Shaping an antibody against the quinol monooxygenase YgiN

The starting design was an antibody Fv placed against the bacterial enzyme YgiN. All structures and outcomes here came from computation, not from measured binding.

Target: MQAASGATVVVVAYRPKAGKEAELLELTREHVPLLRREGLATDRAVIAAQAADGTIVEAFEWAAGGVERAHSNPVVRKLWERYAAVCEIVPLNHLAESSTMFASFTPIDLG

Starting design: VH: EVQLVESGGGLVQPGGSLRLSCVASGFNFNDYKMNWVRQAPGKGLEWLSYIFNIGGSTYYADSVKGRFTISRDNAKNSMYLQMNSLRAEDTAVYYCVRDRWGVFFPFSSDDSVSWGQGTLVTVSS VL: DIVMTQSPLSLPVTPGEPASISCRSSQSLLQSTYNYLDWYLQKPGQSPQLLIYLASKRASGVPDRFSGSGSGTDFTLKISRVEAEDVGVYYCMQDVEPPTFGQGTRLEIK

A model of the two together, with the target as the first chain:
Amino acid sequence: MQAASGATVVVVAYRPKAGKEAELLELTREHVPLLRREGLATDRAVIAAQAADGTIVEAFEWAAGGVERAHSNPVVRKLWERYAAVCEIVPLNHLAESSTMFASFTPIDLG
Amino acid sequence: EVQLVESGGGLVQPGGSLRLSCVASGFNFNDYKMNWVRQAPGKGLEWLSYIFNIGGSTYYADSVKGRFTISRDNAKNSMYLQMNSLRAEDTAVYYCVRDRWGVFFPFSSDDSVSWGQGTLVTVSS
Amino acid sequence: DIVMTQSPLSLPVTPGEPASISCRSSQSLLQSTYNYLDWYLQKPGQSPQLLIYLASKRASGVPDRFSGSGSGTDFTLKISRVEAEDVGVYYCMQDVEPPTFGQGTRLEIK
């Protein structure tokens, strides 16, 4: 049994590159379903939302051991290459919303 | 600026133990997979071990599996390599390395790759 | 593990002339769009430094006389005009985990 094993919730901020906002949105809809099909994410509900500057914020849960198995999964690597072409991952505190007590975001309908 | 500073190297007899440390600064240590790489004197490079930031999984090269243990303390921005049952062939400079693998995918930027200066481990009678 | 084979292992060059280093992998390094192959230079007395990543992308601050090419299992690092500061050992490395290095190519000025 891994001492640090277990499911992990992450909150990720994806800042789209100029002109890639629509493609990032489509990737957001593909992301967790693909991870689930590969056994890498749990069934915990996903929240996706958009910051005022267009950054997409996604909260989801990795399955135990999921991130390390993802590093060697060719399907996931292909998806992540598509992400790298259209966005950057930024710290949450780079969002203007991070300085407010009640950070508000526009919901994204994942379908 | 990114800095990685190794310490803990020295002279040790075969069968002995050492613990190497790497202290990181200038970046969010918690976002990165961290690695140990070694280079025997006058020889090439060998990727020895790494530890993921999420989930804590580890990897060891066959040459050190069962003898070396990698760990990290995210609160101290530090990574460690516990080396037991040392052999003469473990003599090398040991480098702490941050590679391009952060949380999810390889960065497109080279500023995600940094090597420390290395710490020398000499295993000799 | 993926075995990386470099050629030549020793490369004496005349300053101002081109140099070429070959790297071959035992398995394809192409995942989808990118080949996960990096080139490092270790100058005398220094830690390795990244030159080329993803087979062909130059690291920040690396002169444009360095270029990488290749796909799949065969890769090449080229230096269009060798300078005295280019002396050192060049390593290719695959990054389709776990990472492995080639044996190194020692470039020297003759």
């Amino acid at each position: 049994m891994q001492a640090a094993s277990g499911a992990t919730v992450v909150v990720v901020a994806y800042r789209p590159k100029a002109g890639k906002e629509a493609e990032l949105l489509e990737l957001t809809r593909e992301h967790v379903p693909l991870l689930r099909r590969e056994g890498l994410a749990t069934d915990r509900a996903v929240i996706a939302a958009q910051a005022a500057d267009g950054t997409i914020v996604e909260a989801f849960e990795w399955a135990a051991g999921g991130v390390e198995r993802a590093h060697s999964n060719p399907v996931v690597r292909k998806l992540w290459e598509r992400y790298a072409a259209v966005c950057e991952i930024v710290p949450l505190n780079h969002l203007a919303e991070s300085s407010t007590m009640f950070a508000s975001f526009t919901p994204i309908d994942l379908g | 600026e990114v800095q990685l500073v190794e310490s803990g190297g020295g002279l040790v007899q075969p069968g002995g133990s050492l613990r190497l440390s790497c202290v990181a600064s200038g970046f969010n240590f918690n976002d990165y997979k961290m690695n140990w790489v070694r280079q025997a004197p006058g020889k090439g490079l060998e990727w020895l071990s790494y530890i993921f930031n999420i989930g804590g999984s580890t990897y060891y090269a066959d040459s050190v599996k069962g003898r070396f243990t990698i760990s990290r303390d995210n609160a101290k921005n530090s990574m460690y390599l516990q080396m037991n049952s040392l052999r003469a062939e473990d003599t090398a400079v040991y480098y702490c390395v941050r590679d391009r693998w952060g949380v999810f995918f390889p960065f497109s930027s080279d500023d995600s790759v940094s090597w420390g200066q290395g710490t020398l481990v000499t295993v000799s009678s | 593990d993926i075995v990386m084979t470099q050629s030549p292992l020793s490369l004496p060059v005349t300053p101002g002339e081109p140099a070429s280093i070959s790297c071959r992998s035992s398995q394809s390094l192409l995942q989808s769009t990118y080949n996960y192959l990096d080139w490092y230079l270790q100058k005398p007395g220094q830690s390795p430094q990244l030159l080329i990543y993803l087979a062909s992308k130059r690291a920040s601050g690396v002169p444009d006389r360095f270029s990488g090419s290749g796909s799949g299992t065969d890769f090449t690092l080229k230096i269009s005009r060798v300078e005295a500061e280019d002396v050192g050992v060049y390593y290719c490395m695959q990054d389709v985990e776990p990472p492995t290095f080639g044996q190194g190519t020692r470039l020297e000025i003759k």

Binder residues carry H: or L: for the heavy or light chain and are numbered sequentially along each, while target residues have no prefix. In CDR-H2, H:Phe52 lay against Glu68 and His71, H:Ile54 met Thr8 and Val67, and H:Ser57 hydrogen-bonded to Glu68. In CDR-H3, H:Trp101, H:Phe104 and H:Phe105 gathered around Trp80, with H:Phe104 also reaching Val12, Phe60, Trp62 and Ile89. CDR-L1 ran along Arg77, Lys78 and Glu81. Each trial made swaps in the parent, the best design up to that point.

In the first trial, the prediction was that H:Phe105Trp/L:Ser32Asp/L:Tyr34Phe might render the binder less potent than the parent. The bulkier H:Trp105 kept Trp80 but lost Ile89. L:Asp32 formed a salt bridge with Lys78, L:Phe34 touched Lys78 as well as Glu81, and further salt bridges appeared elsewhere. However, L:Thr33 and L:Tyr36 lost their hydrogen bonds to Glu81, and H:Phe104 left Val12. Exposed charge pairs were perhaps poor compensation.

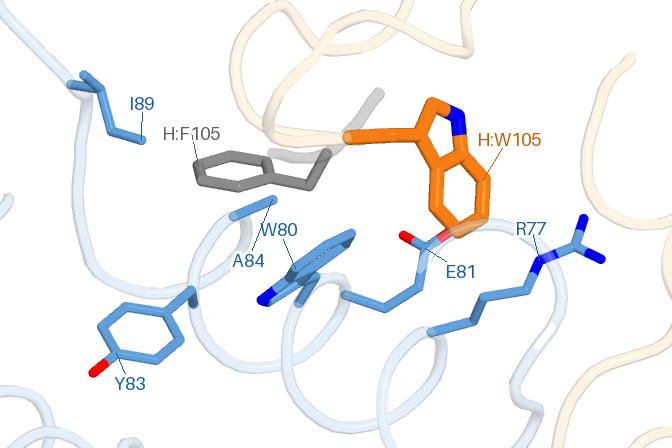
H:Phe105Trp near Trp80 and Ile89, with the old side chain gray, the new one orange and target residues blue. Only one of the repeated predictions is pictured each time, with dashes for its possible hydrogen bonds; a bond that most other predictions lack is treated as absent in the text.

The H:Phe52Tyr/L:Ser32Asp variant was expected to bind on par with the parent. Tyrosine preserved the ring against Glu68 and His71 and added Val67. L:Asp32 still touched Lys78 but sat near the like charge of Glu81, so small gains and costs may have cancelled.

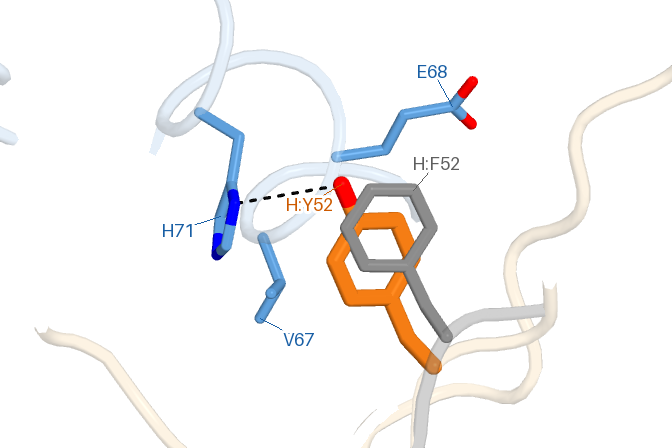
H:Phe52Tyr with Val67, Glu68 and His71.

Once H:Phe105Ile/L:Glu97Leu was made, the modelled interaction was severely undermined. The swaps replaced the ring against Trp80 and Ile89 with a branched chain, and removed a CDR-L3 charge that had only grazed His71. No reliable pose emerged, so the new contacts were unknown.

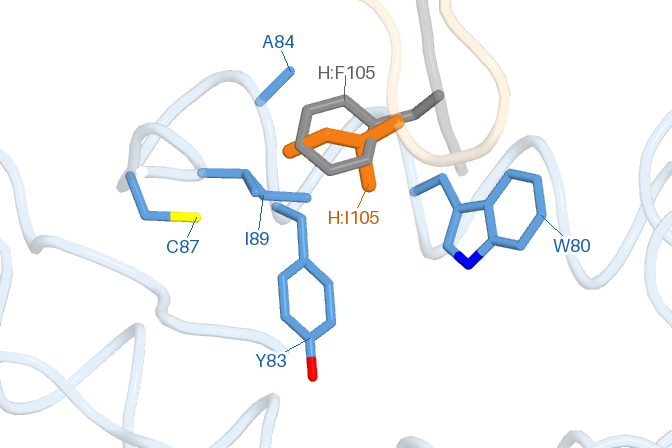
H:Phe105Ile with Trp80, Tyr83, Ala84, Cys87 and Ile89.

The H:Phe52Leu/H:Ile54Ser/L:Ser32Tyr form was predicted to grip the target far less tightly, and it could not be placed with confidence. It shrank the nonpolar side chains facing His71 and Val67 and put a large ring beside Lys78. Either lost packing or crowding could have been responsible.

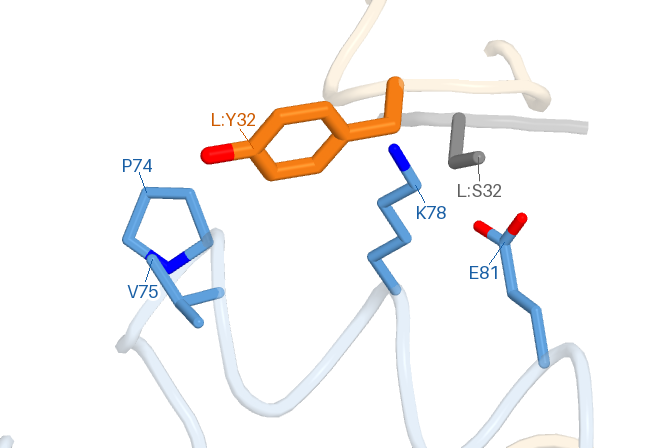
L:Ser32Tyr with Pro74, Val75, Lys78 and Glu81.

Relative to the parent, H:Gly55Asp/H:Val103Thr made the predicted interaction far stronger. Glycine had merely brushed Ala4 and Ser5, whereas H:Asp55 rested against Val67 and hydrogen-bonded to its backbone. A carboxylate suits the first turn of a helix, where backbone NH groups lack partners, so it plausibly acted as a cap. H:Thr103 made no lasting contact, where valine had skimmed Val67 and His71. H:Tyr50 gained His71 and H:Ser57 gained Gly65 and the Glu68 backbone, while contacts with Thr8 and Val12 lapsed. Both swaps were carried into the new parent.

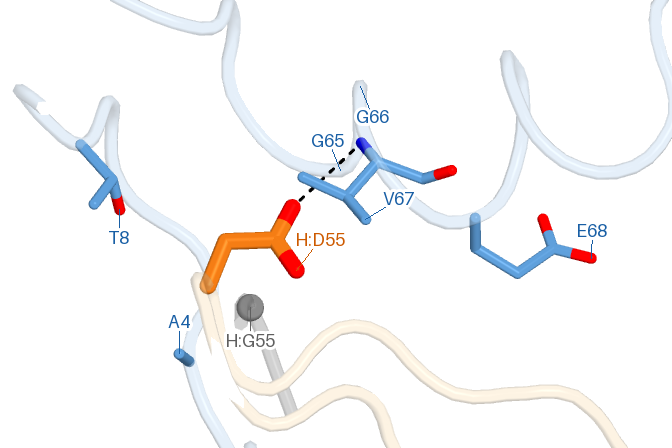
H:Gly55Asp with Gly65, Gly66, Val67 and Glu68.

After H:Phe52Asp/L:Ser32Asn/L:Tyr36Phe, the computed affinity was far lower, with no dependable pose. A negative charge replaced the ring beside Glu68, a larger amide replaced the serine at Lys78, and the hydroxyl bonded to Glu81 disappeared. Repulsion and the missing bond were both plausible costs.

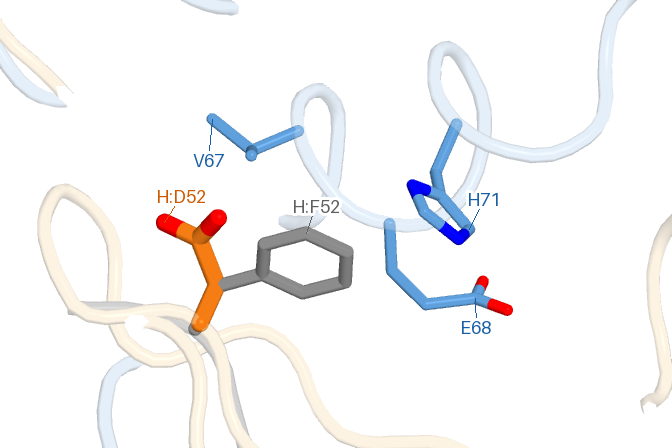
H:Phe52Asp overlaid on the parent's pose, with Val67, Glu68 and His71.

The next prediction was that H:Phe107Tyr/L:Gln31His might render the binder far less potent. In the parent, H:Phe107 lay on Ala84 and L:Gln31 against Arg77. The swaps added a hydroxyl at a nonpolar contact and exchanged a flexible amide for a ring. Without a trustworthy pose, contacts could not explain so large a drop.

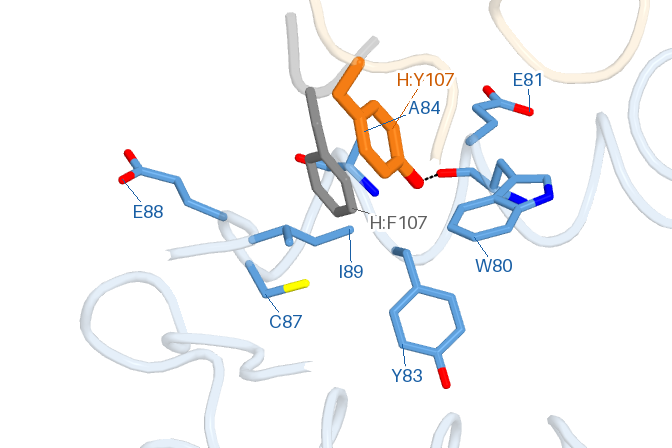
H:Phe107Tyr with Trp80, Tyr83, Ala84 and Ile89.

The H:Phe52Lys/H:Asp55Pro/L:Thr33Ser variant was expected to bind far more weakly, and its placement was uncertain. Lysine might have paired with Glu68, but it lacked the flat face that had covered Val67 and His71. Proline could not supply the aspartate's bond to Val67. L:Thr33 had bonded to Glu81 through backbone, which serine could in principle retain.

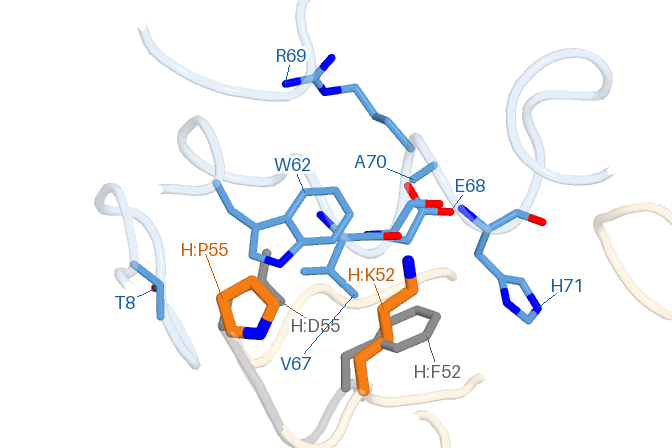
H:Phe52Lys/H:Asp55Pro overlaid on the parent's pose, with Val67, Glu68 and His71.

Once H:Ser57Asn/L:Tyr34Arg was made, the predicted interaction was greatly undermined. H:Asn57 bonded to the backbone of Gly65 instead of Glu68, and L:Arg34 touched Glu81, as tyrosine had, without forming a salt bridge. H:Asp55 lost its bond to Val67, H:Tyr50 left His71 and H:Tyr59 left Glu68. Although Thr8 and Val12 were regained and H:Thr103 found a backbone bond with His71, the disturbance of CDR-H2 seemed to matter more.

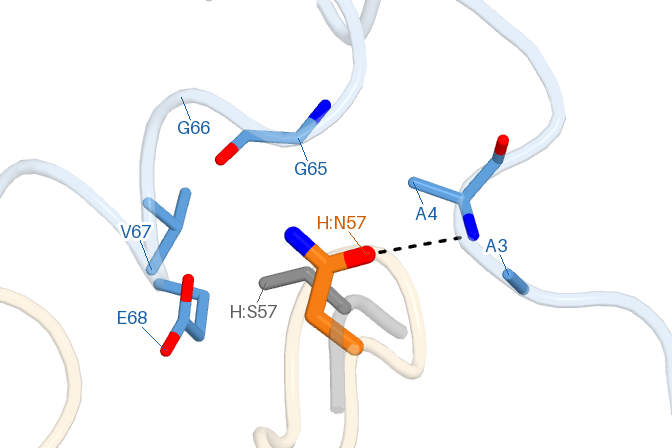
H:Ser57Asn with Gly65, Gly66, Val67 and Glu68.

The H:Asn53Pro/H:Ser108Arg/L:Glu97Leu form was predicted to grip the target more tightly. None of the old residues had held a steady contact. L:Leu97 now lay against His71 and Ser72, burying nonpolar surface, while H:Pro53 just reached Val67 and H:Arg108 stayed clear. H:Asp55 added a bond to the Gly66 backbone and H:Tyr50 moved from His71 to bond with Glu68, though L:Gln31 left Arg77. Proline may have stiffened the loop helpfully, but no swap could be credited alone. All three were carried forward.

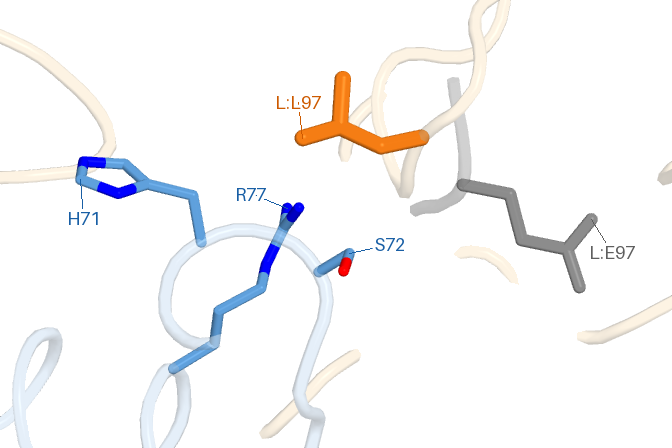
L:Glu97Leu with His71, Ser72 and Arg77.

Relative to this parent, H:Asp55Gly/H:Thr103Phe/L:Val96Ile made the modelled interaction far weaker. Glycine gave up the bonds to Gly66 and Val67, and neighbouring CDR-H2 contacts loosened. L:Ile96 lost valine's backbone bond with Arg77. H:Phe103 gained Val67 and a backbone bond with His71, which threonine had only grazed, but this apparently fell short of the losses.

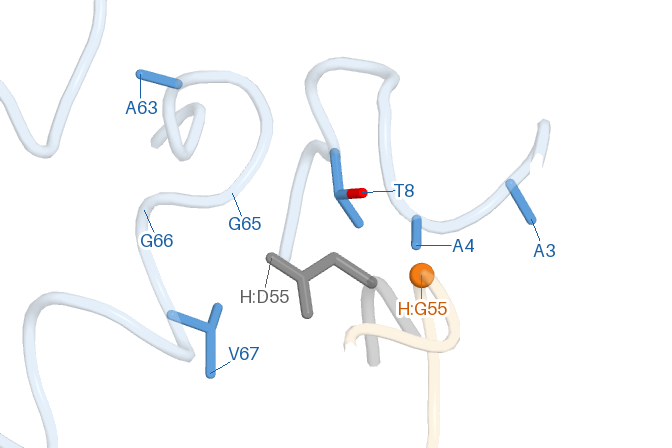
H:Asp55Gly with Ala4, Gly65, Gly66 and Val67.

After H:Tyr50Thr/H:Phe107Tyr, the computed affinity was lower. The short threonine did not reach Glu68, to which tyrosine had bonded, and H:Tyr107 no longer rested on Ala84. L:Val96 also lost its bond with Arg77, L:Leu97 left His71 and H:Ser57 left Gly65. Both swaps thus removed a contact, and their shares could not be separated.

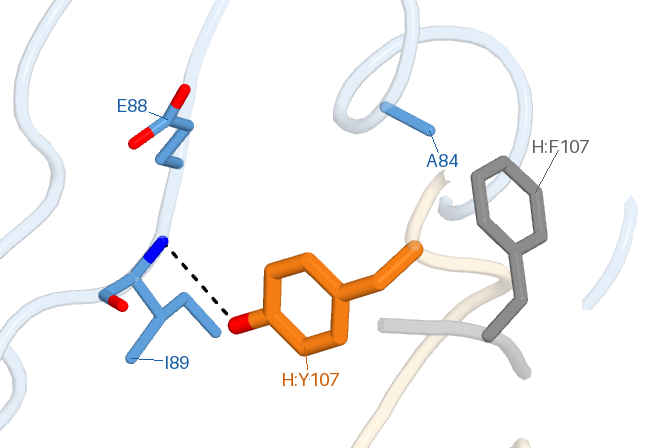
H:Phe107Tyr with Ala84, Glu88 and Ile89.

By prediction, H:Asp55Gly/L:Leu97Glu might render the binder far less potent. Both swaps restored starting residues. Glycine traded the Gly66 and Val67 bonds for faint touches on Ala4, Ser5 and Thr8, and glutamate abandoned His71 and Ser72. H:Ile54 and H:Ser57 lost contacts too, suggesting that the aspartate had steadied its whole loop.

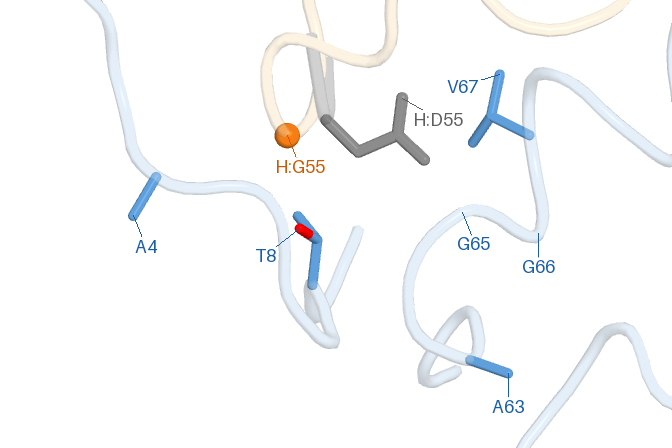
H:Asp55Gly with Thr8, Gly65, Gly66 and Val67.

The H:Phe52Tyr/H:Asp55Thr/L:Tyr34Arg variant was expected to bind far more weakly and gave no convincing pose. Tyrosine at H:52 had been tolerated earlier, so suspicion fell more on losing the carboxylate at Gly66 and Val67, or the ring against Glu81.

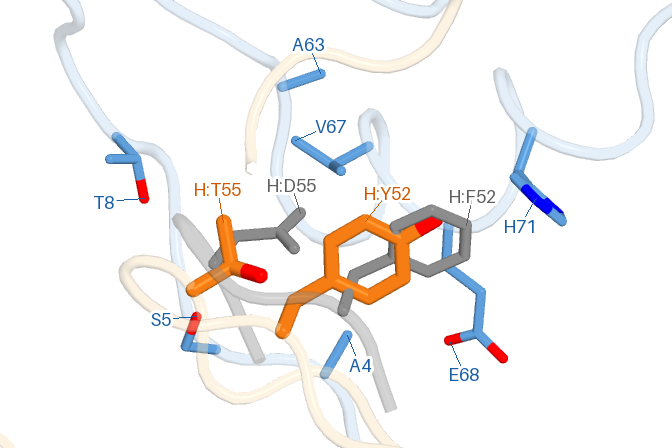
H:Asp55Thr and H:Phe52Tyr with Thr8, Val67, Glu68 and His71.

Once H:Asp55Gly/L:Tyr36Phe was made, the predicted interaction was badly undermined, and no pose could be trusted. The swaps removed the groups that bonded to the Gly66 and Val67 backbone and to Glu81, probably loosening both ends of the site together.

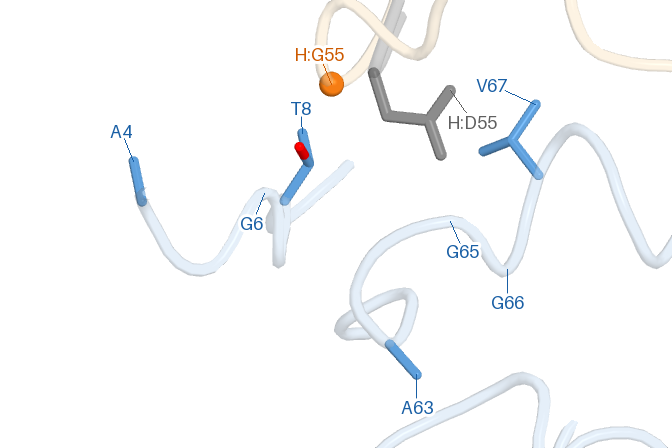
H:Asp55Gly with Ala63, Gly65, Gly66 and Val67.

The H:Asp55Asn/H:Phe105Leu/L:Asp95Glu form was predicted to grip far less tightly. Asparagine, similar in shape but uncharged, lost the backbone bonds and only brushed Ser5, Gly6 and Thr8, while H:Ser57 and H:Tyr59 lost contacts nearby. H:Leu105 met Trp80 instead of Tyr83, Cys87 and Ile89. L:Glu95 kept the backbone bond with Arg77. The result hinted that charge mattered at H:55, though the smaller leucine could also have contributed.

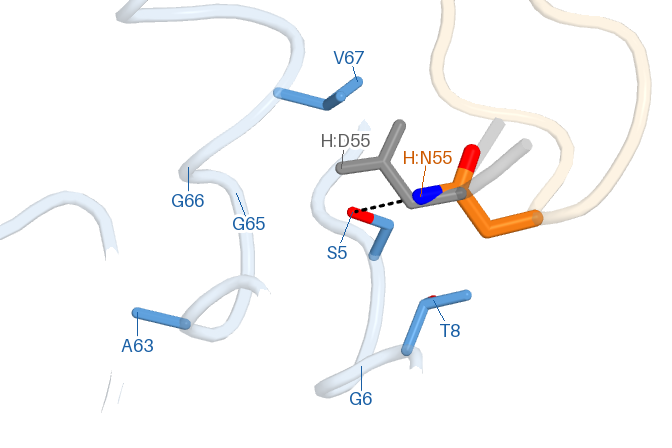
H:Asp55Asn with Ser5, Thr8, Gly66 and Val67.

The best design overall came from the tenth trial and carried H:Asn53Pro/H:Gly55Asp/H:Val103Thr/H:Ser108Arg/L:Glu97Leu. Its interface was confidently modelled, and its predicted binding was far better than that of the start.

Final design: VH: EVQLVESGGGLVQPGGSLRLSCVASGFNFNDYKMNWVRQAPGKGLEWLSYIFPIDGSTYYADSVKGRFTISRDNAKNSMYLQMNSLRAEDTAVYYCVRDRWGTFFPFRSDDSVSWGQGTLVTVSS VL: DIVMTQSPLSLPVTPGEPASISCRSSQSLLQSTYNYLDWYLQKPGQSPQLLIYLASKRASGVPDRFSGSGSGTDFTLKISRVEAEDVGVYYCMQDVLPPTFGQGTRLEIK

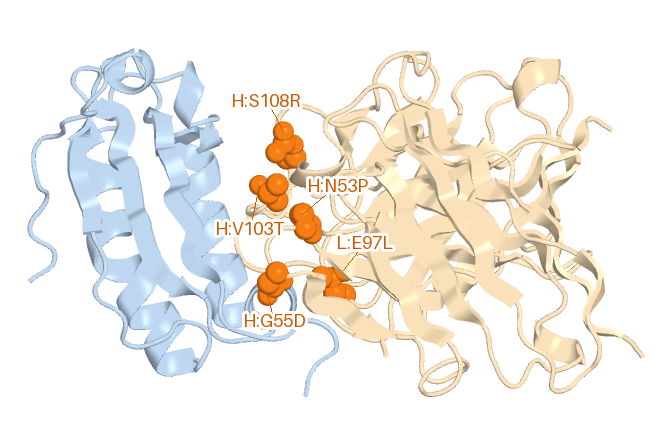
The final complex, with the target pale blue, the binder pale orange and the side chains that differ from the start as orange spheres.

Since swaps always came in groups, the lessons were inferences. At the helix beginning with Gly66, the predictions favored aspartate at H:55 to bond with the backbone, small H:Ser57 beside it, H:Tyr50 reaching Glu68, and an aromatic ring at H:52 over Val67 and His71. At the nonpolar patch around Trp80, Tyr83, Ala84 and Ile89, they favored phenylalanine at H:105 and H:107, alongside the untested H:Trp101 and H:Phe104. From the light chain, they favored leucine at L:97 against His71 and Ser72, and tyrosines at L:34 and L:36 against Glu81, the latter with its hydroxyl intact. They argued against replacing the H:55 carboxylate, putting nonaromatic residues at H:52, resizing H:Phe105, and adding charges at the expense of established hydrogen bonds and packing.